The surface that this minibinder covered on its target, the bacterial small ribosomal subunit protein uS17, ran across several β-strands, over neighbouring loops and out to a hydrophobic C-terminal tail. All structures and outcomes here were computed, and none was tested at the bench.

The target sequence: MERTNNRKVLTGRVVSDKMDKTIVVTVETKVKHKLYGKRVNYSKKYKTHDENNTAKIGDVVRIQETRPLSKDKRFRLVEVVEKAVII

The starting binder, a helical protein of 90 residues: DKKLLKLLKKFSKKDRRLFYKIYNEFKKYPKLSDREIFIIIFNSMLQAQKLKGKEYKEKFLRELANYADAHYDEDTKKKLIKKIEKIINQ

Structure prediction before any mutation:
């Protein structure tokens, strides 16, 4: 059994901070399209626990997979990598 | 706000005009505050500004779409982003 030793760590941008102790983070991945050989943008939103309301909209953050905190919340804030310029 | 207006001077006249056109489109929907709208557009343009031509337009639109997806229902998002795309591509 080898699937339990790594929790995903992702870097993305905070796209919403309107919820208490919860941010929405978008993580973007470029993948090569098999048919055309072009890069295709893929993005996914992650509801992320932010216990102290540290991150704000526009910030670049590192998030880590955790035990389910709610139905849709399976990630926690690790750190703010870069603050948005105008906050 | 004086600080926010000062930050816009980092952009060209063309980009500032584009900023305000997009700002006015967001203002039509009451979900976000004026400050939040400003932040969304400013950060999106800042991320795109190192690119030129088609790549600039694609990056800017993608950044705006990611923010809109987090705040608006699908119908509203589609309407807003479609209008912004026209503005960016003119």
């Amino acid at each position: 059994m080898e699937r339990t030793n790594n929790r995903k760590v992702l870097t993305g941008r905070v796209v919403s901070d309107k919820m208490d102790k919860t941010i929405v983070v978008t993580v973007e991945t470029k993948v090569k399209h098999k048919l055309y050989g072009k890069r295709v943008n893929y993005s996914k939103k992650y509801k992320t626990h932010d216990e102290n309301n540290t991150a704000k909209i526009g910030d670049v953050v590192r998030i880590q997979e955790t035990r389910p905190l709610s139905k849709d919340k399976r990630f926690r804030l690790v750190e703010v990598v870069e603050k948005a310029v105008i906050i | 706000d004086k600080k926010l207006l000062k930050l816009l001077k980092k952009f060209s006249k063309k980009d500032r005009r584009l900023f305000y056109k997009i700002y006015n489109e967001f203002k039509k929907y009451p979900k976000l505050s004026d400050r939040e709208i400003f932040i969304i557009i400013f950060n999106s343009m800042l991320q795109a500004q190192k690119l030129k031509g088609k790549e600039y337009k694609e990056k800017f639109l993608r950044e705006l779409a990611n923010y809109a997806d987090a705040h608006y229902d699908e119908d509203t998002k589609k309407k807003l982003i479609k209008k912004i795309e026209k503005i960016i591509n003119q």

At the outset, the binder's first and third helices held the target's tail at Val85, Ile86 and Ile87. Its fourth helix lay across the strands, meeting target Val15 and Thr26 amid charged residues such as Arg13, Glu28 and Lys45. Each trial made its swaps in the current lead, the best binder up to that point, and was judged against it.

## Trial 1

Introduced into the binder, Lys3→Arg/Leu64→Met/His71→Leu gave a predicted affinity that was compromised. Positions 3 and 64 had no stable contact before or after. In the fourth helix, His71 had hydrogen-bonded to the backbone of target Val15; leucine still rested against target Ser16 and Lys18 but could not make that bond. Binder Phe38 and Ile39 also let go of target Ile86. No single swap could be blamed, and the starting design remained the lead.

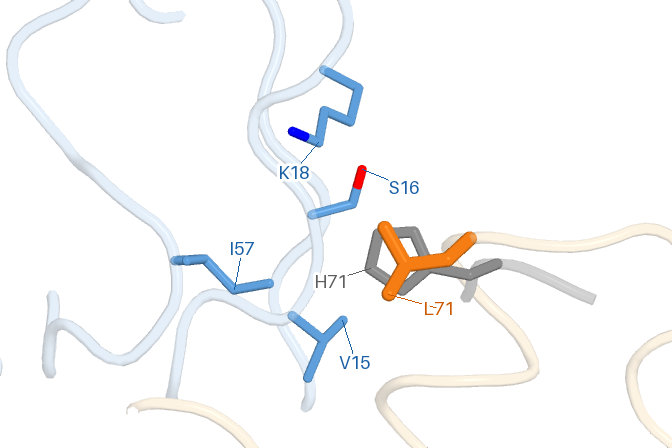
His71→Leu near target Val15, Ser16 and Lys18, with the old side chain gray, the new one orange and target residues blue. In every panel, a dashed line is a polar contact in that particular model; the text counts only contacts that most of the models share.

## Trial 2

With Phe38→Lys/Ala70→Val/His71→Leu included, the binder was predicted to outbind the current lead. Ala70 had touched only target Val15, whereas valine also reached Val24 and Lys45, plausibly filling spare room on the strands. In the third helix, Lys38 lay against target Ile87 where phenylalanine had met Ile86, and binder Arg35 gained a hydrogen bond to the Ile87 backbone. Leu71 appeared again, so losing the histidine's bond was evidently affordable in this company. All three swaps were carried forward.

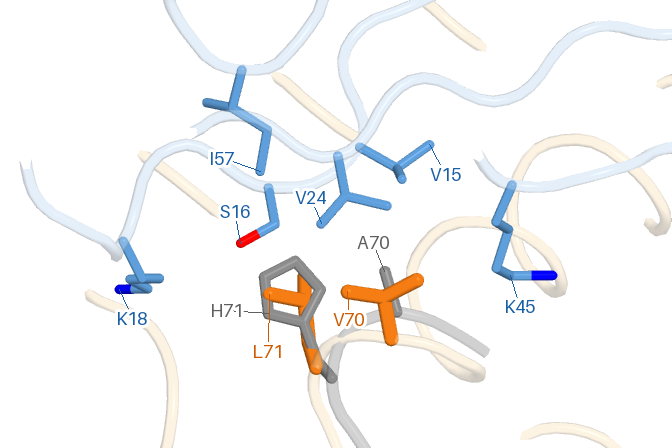
His71→Leu and Ala70→Val with target Val15, Ser16, Lys18, Val24 and Lys45.

## Trial 3

On introducing Asn43→His/Ala65→Lys, what we saw was far looser predicted binding. Binder Asn43, in the third helix, had nestled against target Ala84 and Val85 and hydrogen-bonded to the Val85 backbone, while Ala65 had no lasting contact. The variant could not be placed reliably, leaving no new contacts to show which swap mattered.

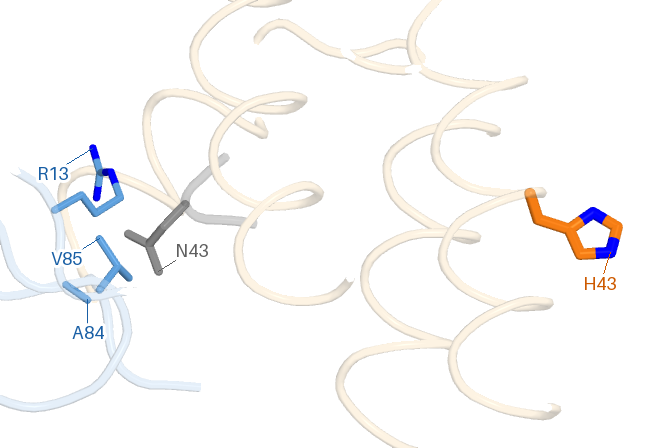
Asn43→His, laid onto the earlier design's pose, beside target Arg13, Ala84 and Val85.

## Trial 4

Under the Asp1→Trp/Arg62→His variant, interaction with the target was predicted to be disfavoured. Position 1 stayed clear of the interface. Arg62, in the fourth helix, had formed a salt bridge with target Glu28 and leaned on Asn41. The shorter, largely neutral histidine instead hydrogen-bonded to target Ser43, which may have been poor compensation for the charge pair.

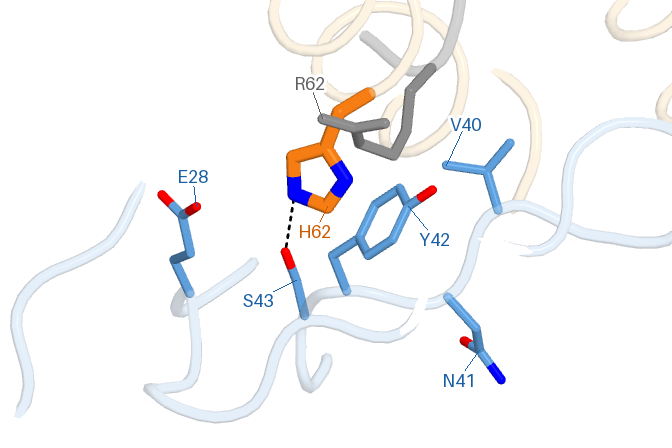
Arg62→His among target Glu28, Asn41 and Ser43.

## Trial 5

The swaps Leu5→Lys/Lys38→Leu/Lys57→Arg left predicted affinity roughly conserved. Binder positions 5 and 57 did not engage the target, and Leu38 met target Ile87 as lysine had. That suggested lysine's hydrocarbon stem served there more than its charge. The lead was unchanged.

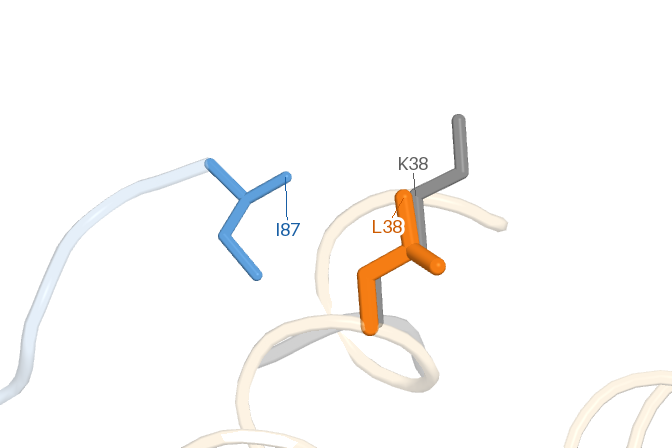
Lys38→Leu next to target Ile87.

## Trial 6

As long as it carried Glu55→Phe/Tyr67→Lys/Val70→Phe, the binder was expected to underperform the current lead badly. No trustworthy complex emerged. Of these fourth-helix residues, Glu55 had made no regular contact, but Tyr67 had covered target Arg13, Val15 and Ile57, with Val70 alongside. Lysine would remove the ring and bring positive charge near Arg13, and phenylalanine might overfill the valine's space.

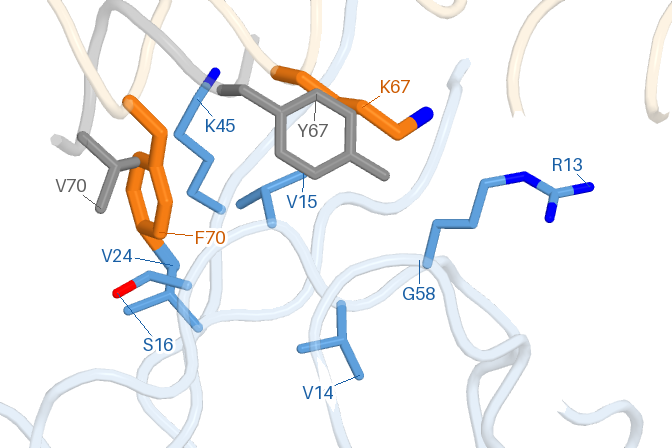
Val70→Phe and Tyr67→Lys with target Arg13, Val15, Val24 and Lys45.

## Trial 7

When we introduced Leu32→Phe/Tyr67→Ser, the modelled binding became much looser. Loop position 32 merely went from brushing target Lys18 to brushing Ile57. Serine at 67 only grazed target Val15, giving up the tyrosine's broad coverage, and binder Val70 slipped off target Val24. A small polar side chain probably left this hydrophobic patch underfilled, and a new salt bridge from binder Lys50 to target Glu82 did not rescue it.

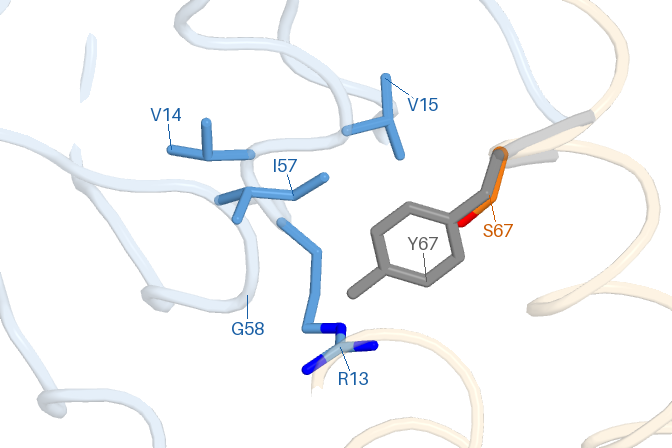
Tyr67→Ser facing target Arg13, Val15 and Ile57.

## Trial 8

Under Arg35→Met/Glu55→Gln, the computed interaction was essentially unaffected. Methionine, in the third helix, traded arginine's hydrogen bond to the backbone of target Ile87 for packing against the same residue, apparently an even exchange. Position 55 remained out of contact, and neither swap was kept.

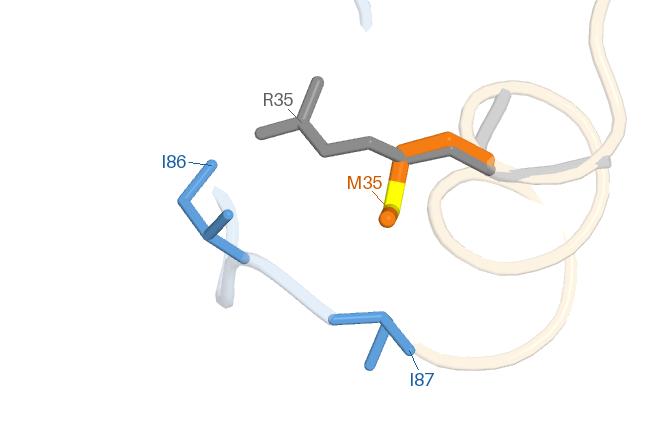
Arg35→Met beside target Ile86 and Ile87.

## Trial 9

Introduced together, Leu7→Pro/Tyr67→Lys gave a severely compromised predicted affinity. Binder Leu7 had rested on target Val85, and proline could both remove that contact and disrupt the first helix. Lysine again displaced the ring over target Val15 and Ile57. With no dependable arrangement to inspect, either explanation remained possible.

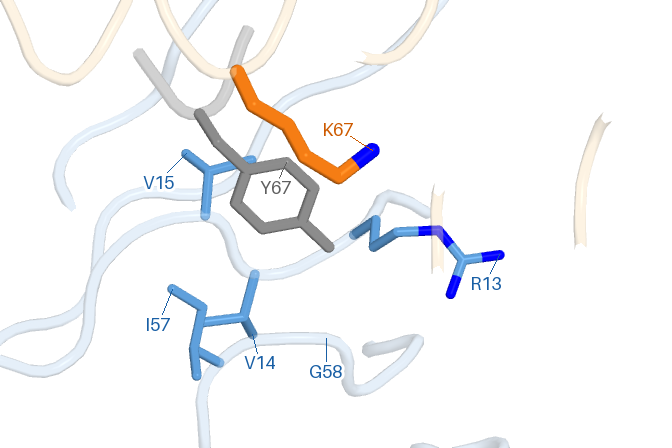
Tyr67→Lys near target Arg13, Val15 and Ile57.

## Trial 10

With Lys31→Trp/Lys38→Val/Phe42→Tyr in place, the binder was predicted to fall short of the current lead. Loop position 31 still only skimmed target Lys18, and Val38 retained target Ile87. In the third helix, Phe42 had touched both Val85 and Ile87 of the tail, but tyrosine kept only Val85. Binder Leu4 lost target Ile87 while Leu7 gained it, a reshuffle that did not clearly explain the decline.

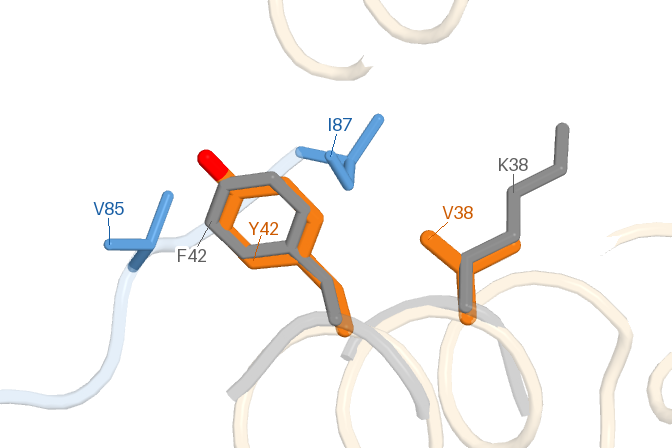
Phe42→Tyr and Lys38→Val against target Val85 and Ile87.

## Trial 11

Once we introduced Phe42→Tyr/Asn43→His, what we saw was tighter predicted binding. Tyr42 again settled on target Val85 alone. His43 preserved the asparagine's packing on target Ala84 and Val85 and its backbone hydrogen bond, and its ring also reached target Arg13, linking tail and strand. Binder Gln47, Glu63 and Tyr67 gave up their interactions with that arginine, while Glu36 gained target Ile57.

Each swap had already appeared in an unsuccessful combination, so either they worked as a pair or their earlier companions had been the problem. Both entered the current lead.

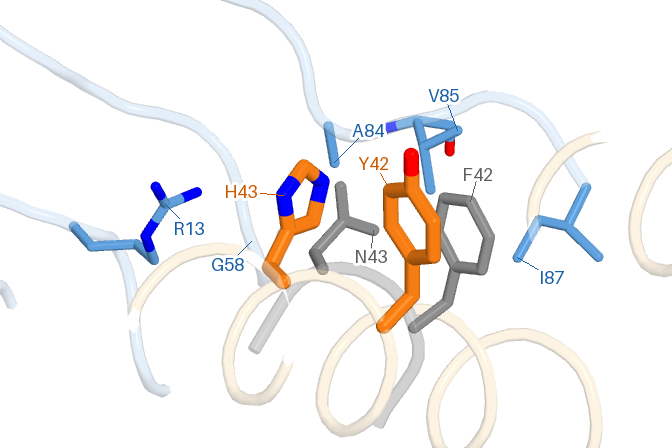
Asn43→His and Phe42→Tyr with target Arg13, Ala84, Val85 and Ile87.

## Trial 12

Under the Lys31→Glu/Arg62→Asp/Leu71→Glu variant, modelled interaction with the target was disfavoured. Glu71 hydrogen-bonded to target Ser16, where leucine had simply packed, and met Lys18. Position 31 stayed marginal, as did 62, whose arginine by now only brushed target Glu28 and Asn41. The added acids may have been unwelcome near target Asp17 and Glu28, and the lead stood.

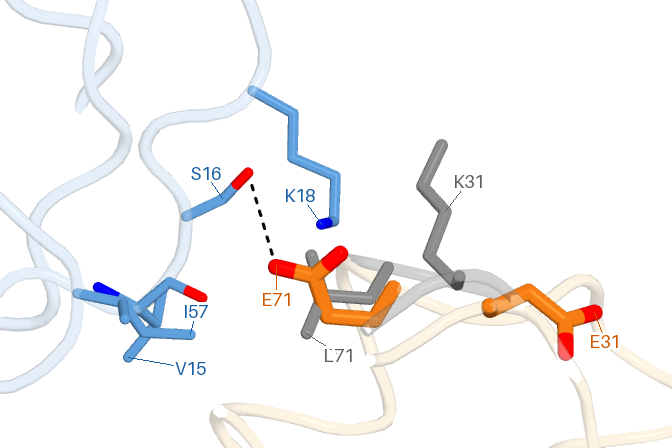
Leu71→Glu and Lys31→Glu around target Val15, Ser16 and Lys18.

## Trial 13

The swaps His43→Pro/Asn66→Tyr gave a predicted affinity that was heavily compromised, with no credible placement on the target. Proline would probably distort the third helix and could not supply the histidine's bond to target Val85. Binder Asn66 had fitted against target Thr26 and hydrogen-bonded to target Ser43, a polar spot that tyrosine might have crowded.

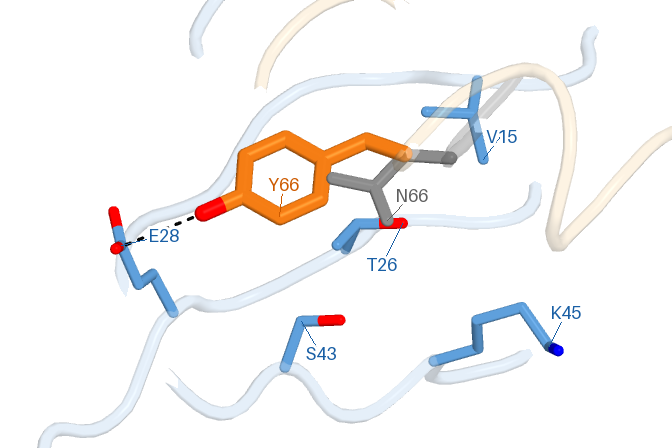
Asn66→Tyr beside target Thr26, Glu28 and Ser43.

## Trial 14

As long as Phe26→Leu/Ser44→Ala/Tyr67→Phe was included, the binder was predicted to trail the current lead by a wide margin. Phe67 covered target Val15 and Ile57 just as tyrosine had, and binder positions 26 and 44 made no lasting contact. However, His43 abandoned target Ala84 and Val85 and hydrogen-bonded to Arg13 instead. Losing that hold on the tail was a plausible cause, though whether the missing hydroxyl or altered packing within the binder triggered it was unclear.

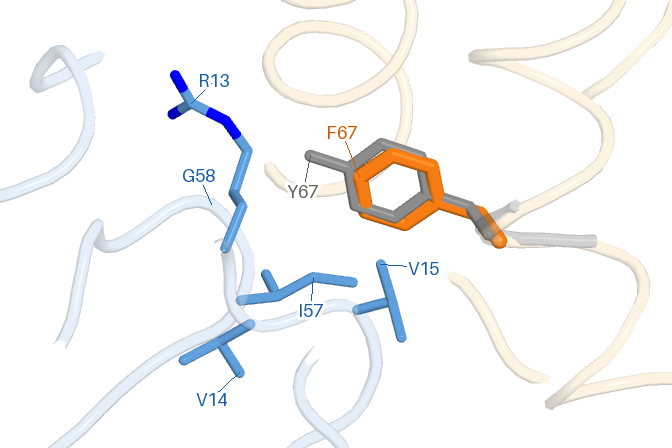
Tyr67→Phe near target Arg13, Val15 and Ile57.

## Trial 15

On introducing Lys38→Arg/Arg62→Lys/Tyr67→Glu, we saw far looser computed binding and no convincing complex. The first two swaps preserved positive charge, near target Ile87 and Glu28 respectively. Glutamate at 67 was the more drastic change, putting a charge where a ring had covered target Val15 and Ile57, but its effect was not isolated.

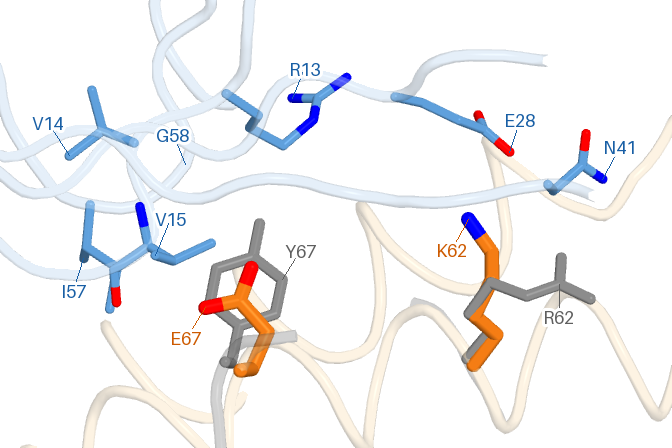
Tyr67→Glu and Arg62→Lys, laid onto the earlier design's pose, with target Val15, Glu28, Asn41 and Ile57.

## Trial 16

Under Lys38→Arg/Gln47→Ala, the predicted interaction was strongly disfavoured. Arg38 kept the packing on target Ile87 and added a hydrogen bond to its backbone, but binder Arg35 lost its own, so the bond effectively changed hands. Alanine removed Gln47's faint touch on target Arg13, and binder Glu36 left target Ile57. These modest shifts hardly accounted for so large a drop.

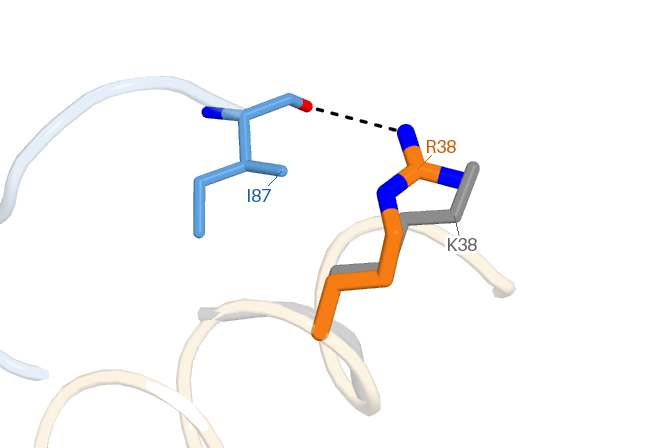
Lys38→Arg alongside target Ile87.

## Trial 17

Introduced into the binder, Lys3→Gln/Lys31→Ile gave a sharply reduced predicted affinity. Lys3 had only skimmed target Ile86 and Ile87, and Lys31 target Lys18; neither replacement held a contact. Binder Glu36 and Lys38 also came away from target Ile57 and Ile87, respectively. Peripheral swaps may have shifted the fit, though the size of the loss remained unexplained.

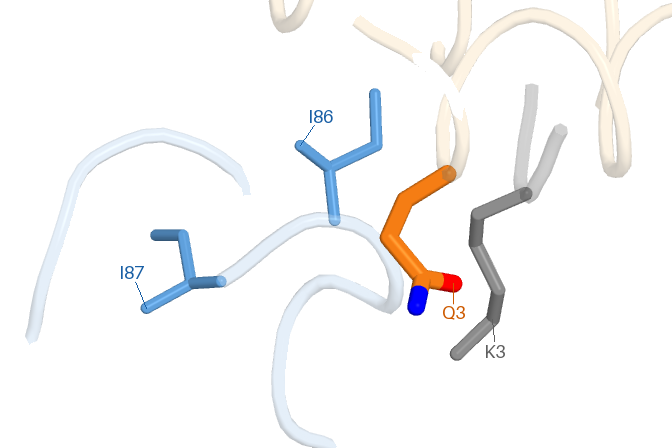
Lys3→Gln near target Ile86 and Ile87.

## Trial 18

With Leu7→His/Arg62→Ser included, the binder was expected to underperform the current lead. Leu7 had spanned target Val85 and Ile87, whereas the more polar histidine kept only Val85, probably a poorer match for this greasy tail. Ser62 lost the arginine's light contact with target Glu28 and Asn41, and binder Glu36 again left target Ile57. The swaps were not retained.

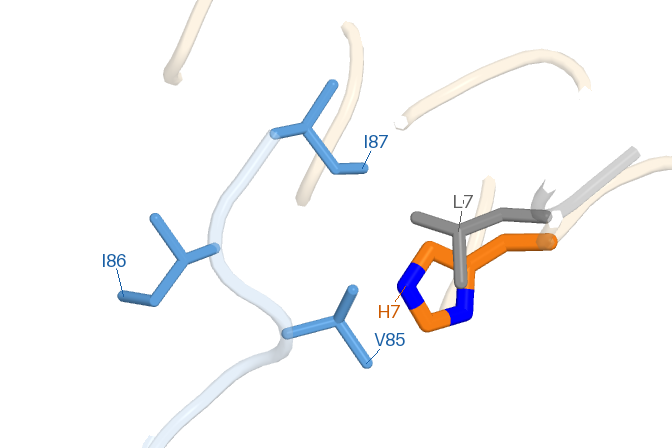
Leu7→His with target Val85, Ile86 and Ile87.

## What the target asked of a binder

The best design overall came from trial 11: DKKLLKLLKKFSKKDRRLFYKIYNEFKKYPKLSDREIKIIIYHSMLQAQKLKGKEYKEKFLRELANYADVLYDEDTKKKLIKKIEKIINQ

It carried Phe38→Lys/Phe42→Tyr/Asn43→His/Ala70→Val/His71→Leu and was predicted to bind far better than the start, with a confidently modelled interface.

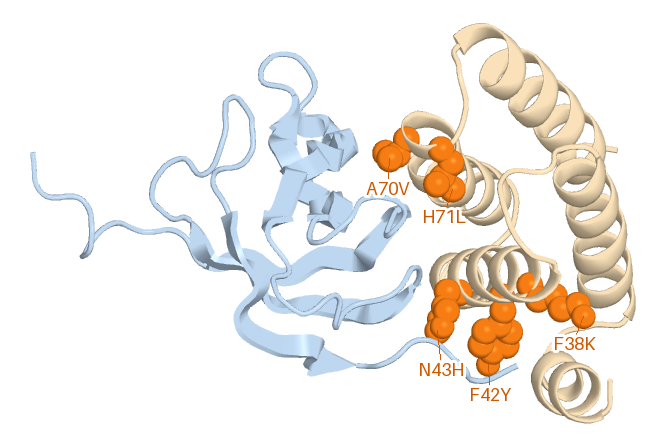
The whole final complex, with the target pale blue, the binder pale orange and side chains that differ from the start as orange spheres.

Because swaps always came in groups, the lessons for individual positions were inferences. At the target's tail, the predictions favoured nonpolar packing on Val85 and Ile87, supplied by binder Leu7, the ring of Tyr42 and the stem of Lys38, where leucine also served. They favoured a hydrogen-bond donor at binder position 43 for the Val85 backbone, best met by histidine alongside Tyr42. Position 35 accepted either arginine's hydrogen bond or methionine's packing.

On the strands and adjoining loop, the predictions favoured binder Tyr67 over target Val15 and Ile57, with Ile40 also on Ile57. Next to it sat a compact hydrophobe, Val70, reaching target Val24, and Leu71 on target Ser16. Around this core, binder Asn66 bonded to target Ser43, while binder Glu36, Lys59 and Asp69 paired with target Lys18, Glu28 and Lys45, respectively.

The predictions argued against helix prolines, added bulk at binder positions 66 and 70, arginine at 38, and replacing Lys31 or Arg62, however light their contacts. Above all, they favoured keeping Tyr67, since every variant without it, even the one with phenylalanine, was predicted to bind far worse.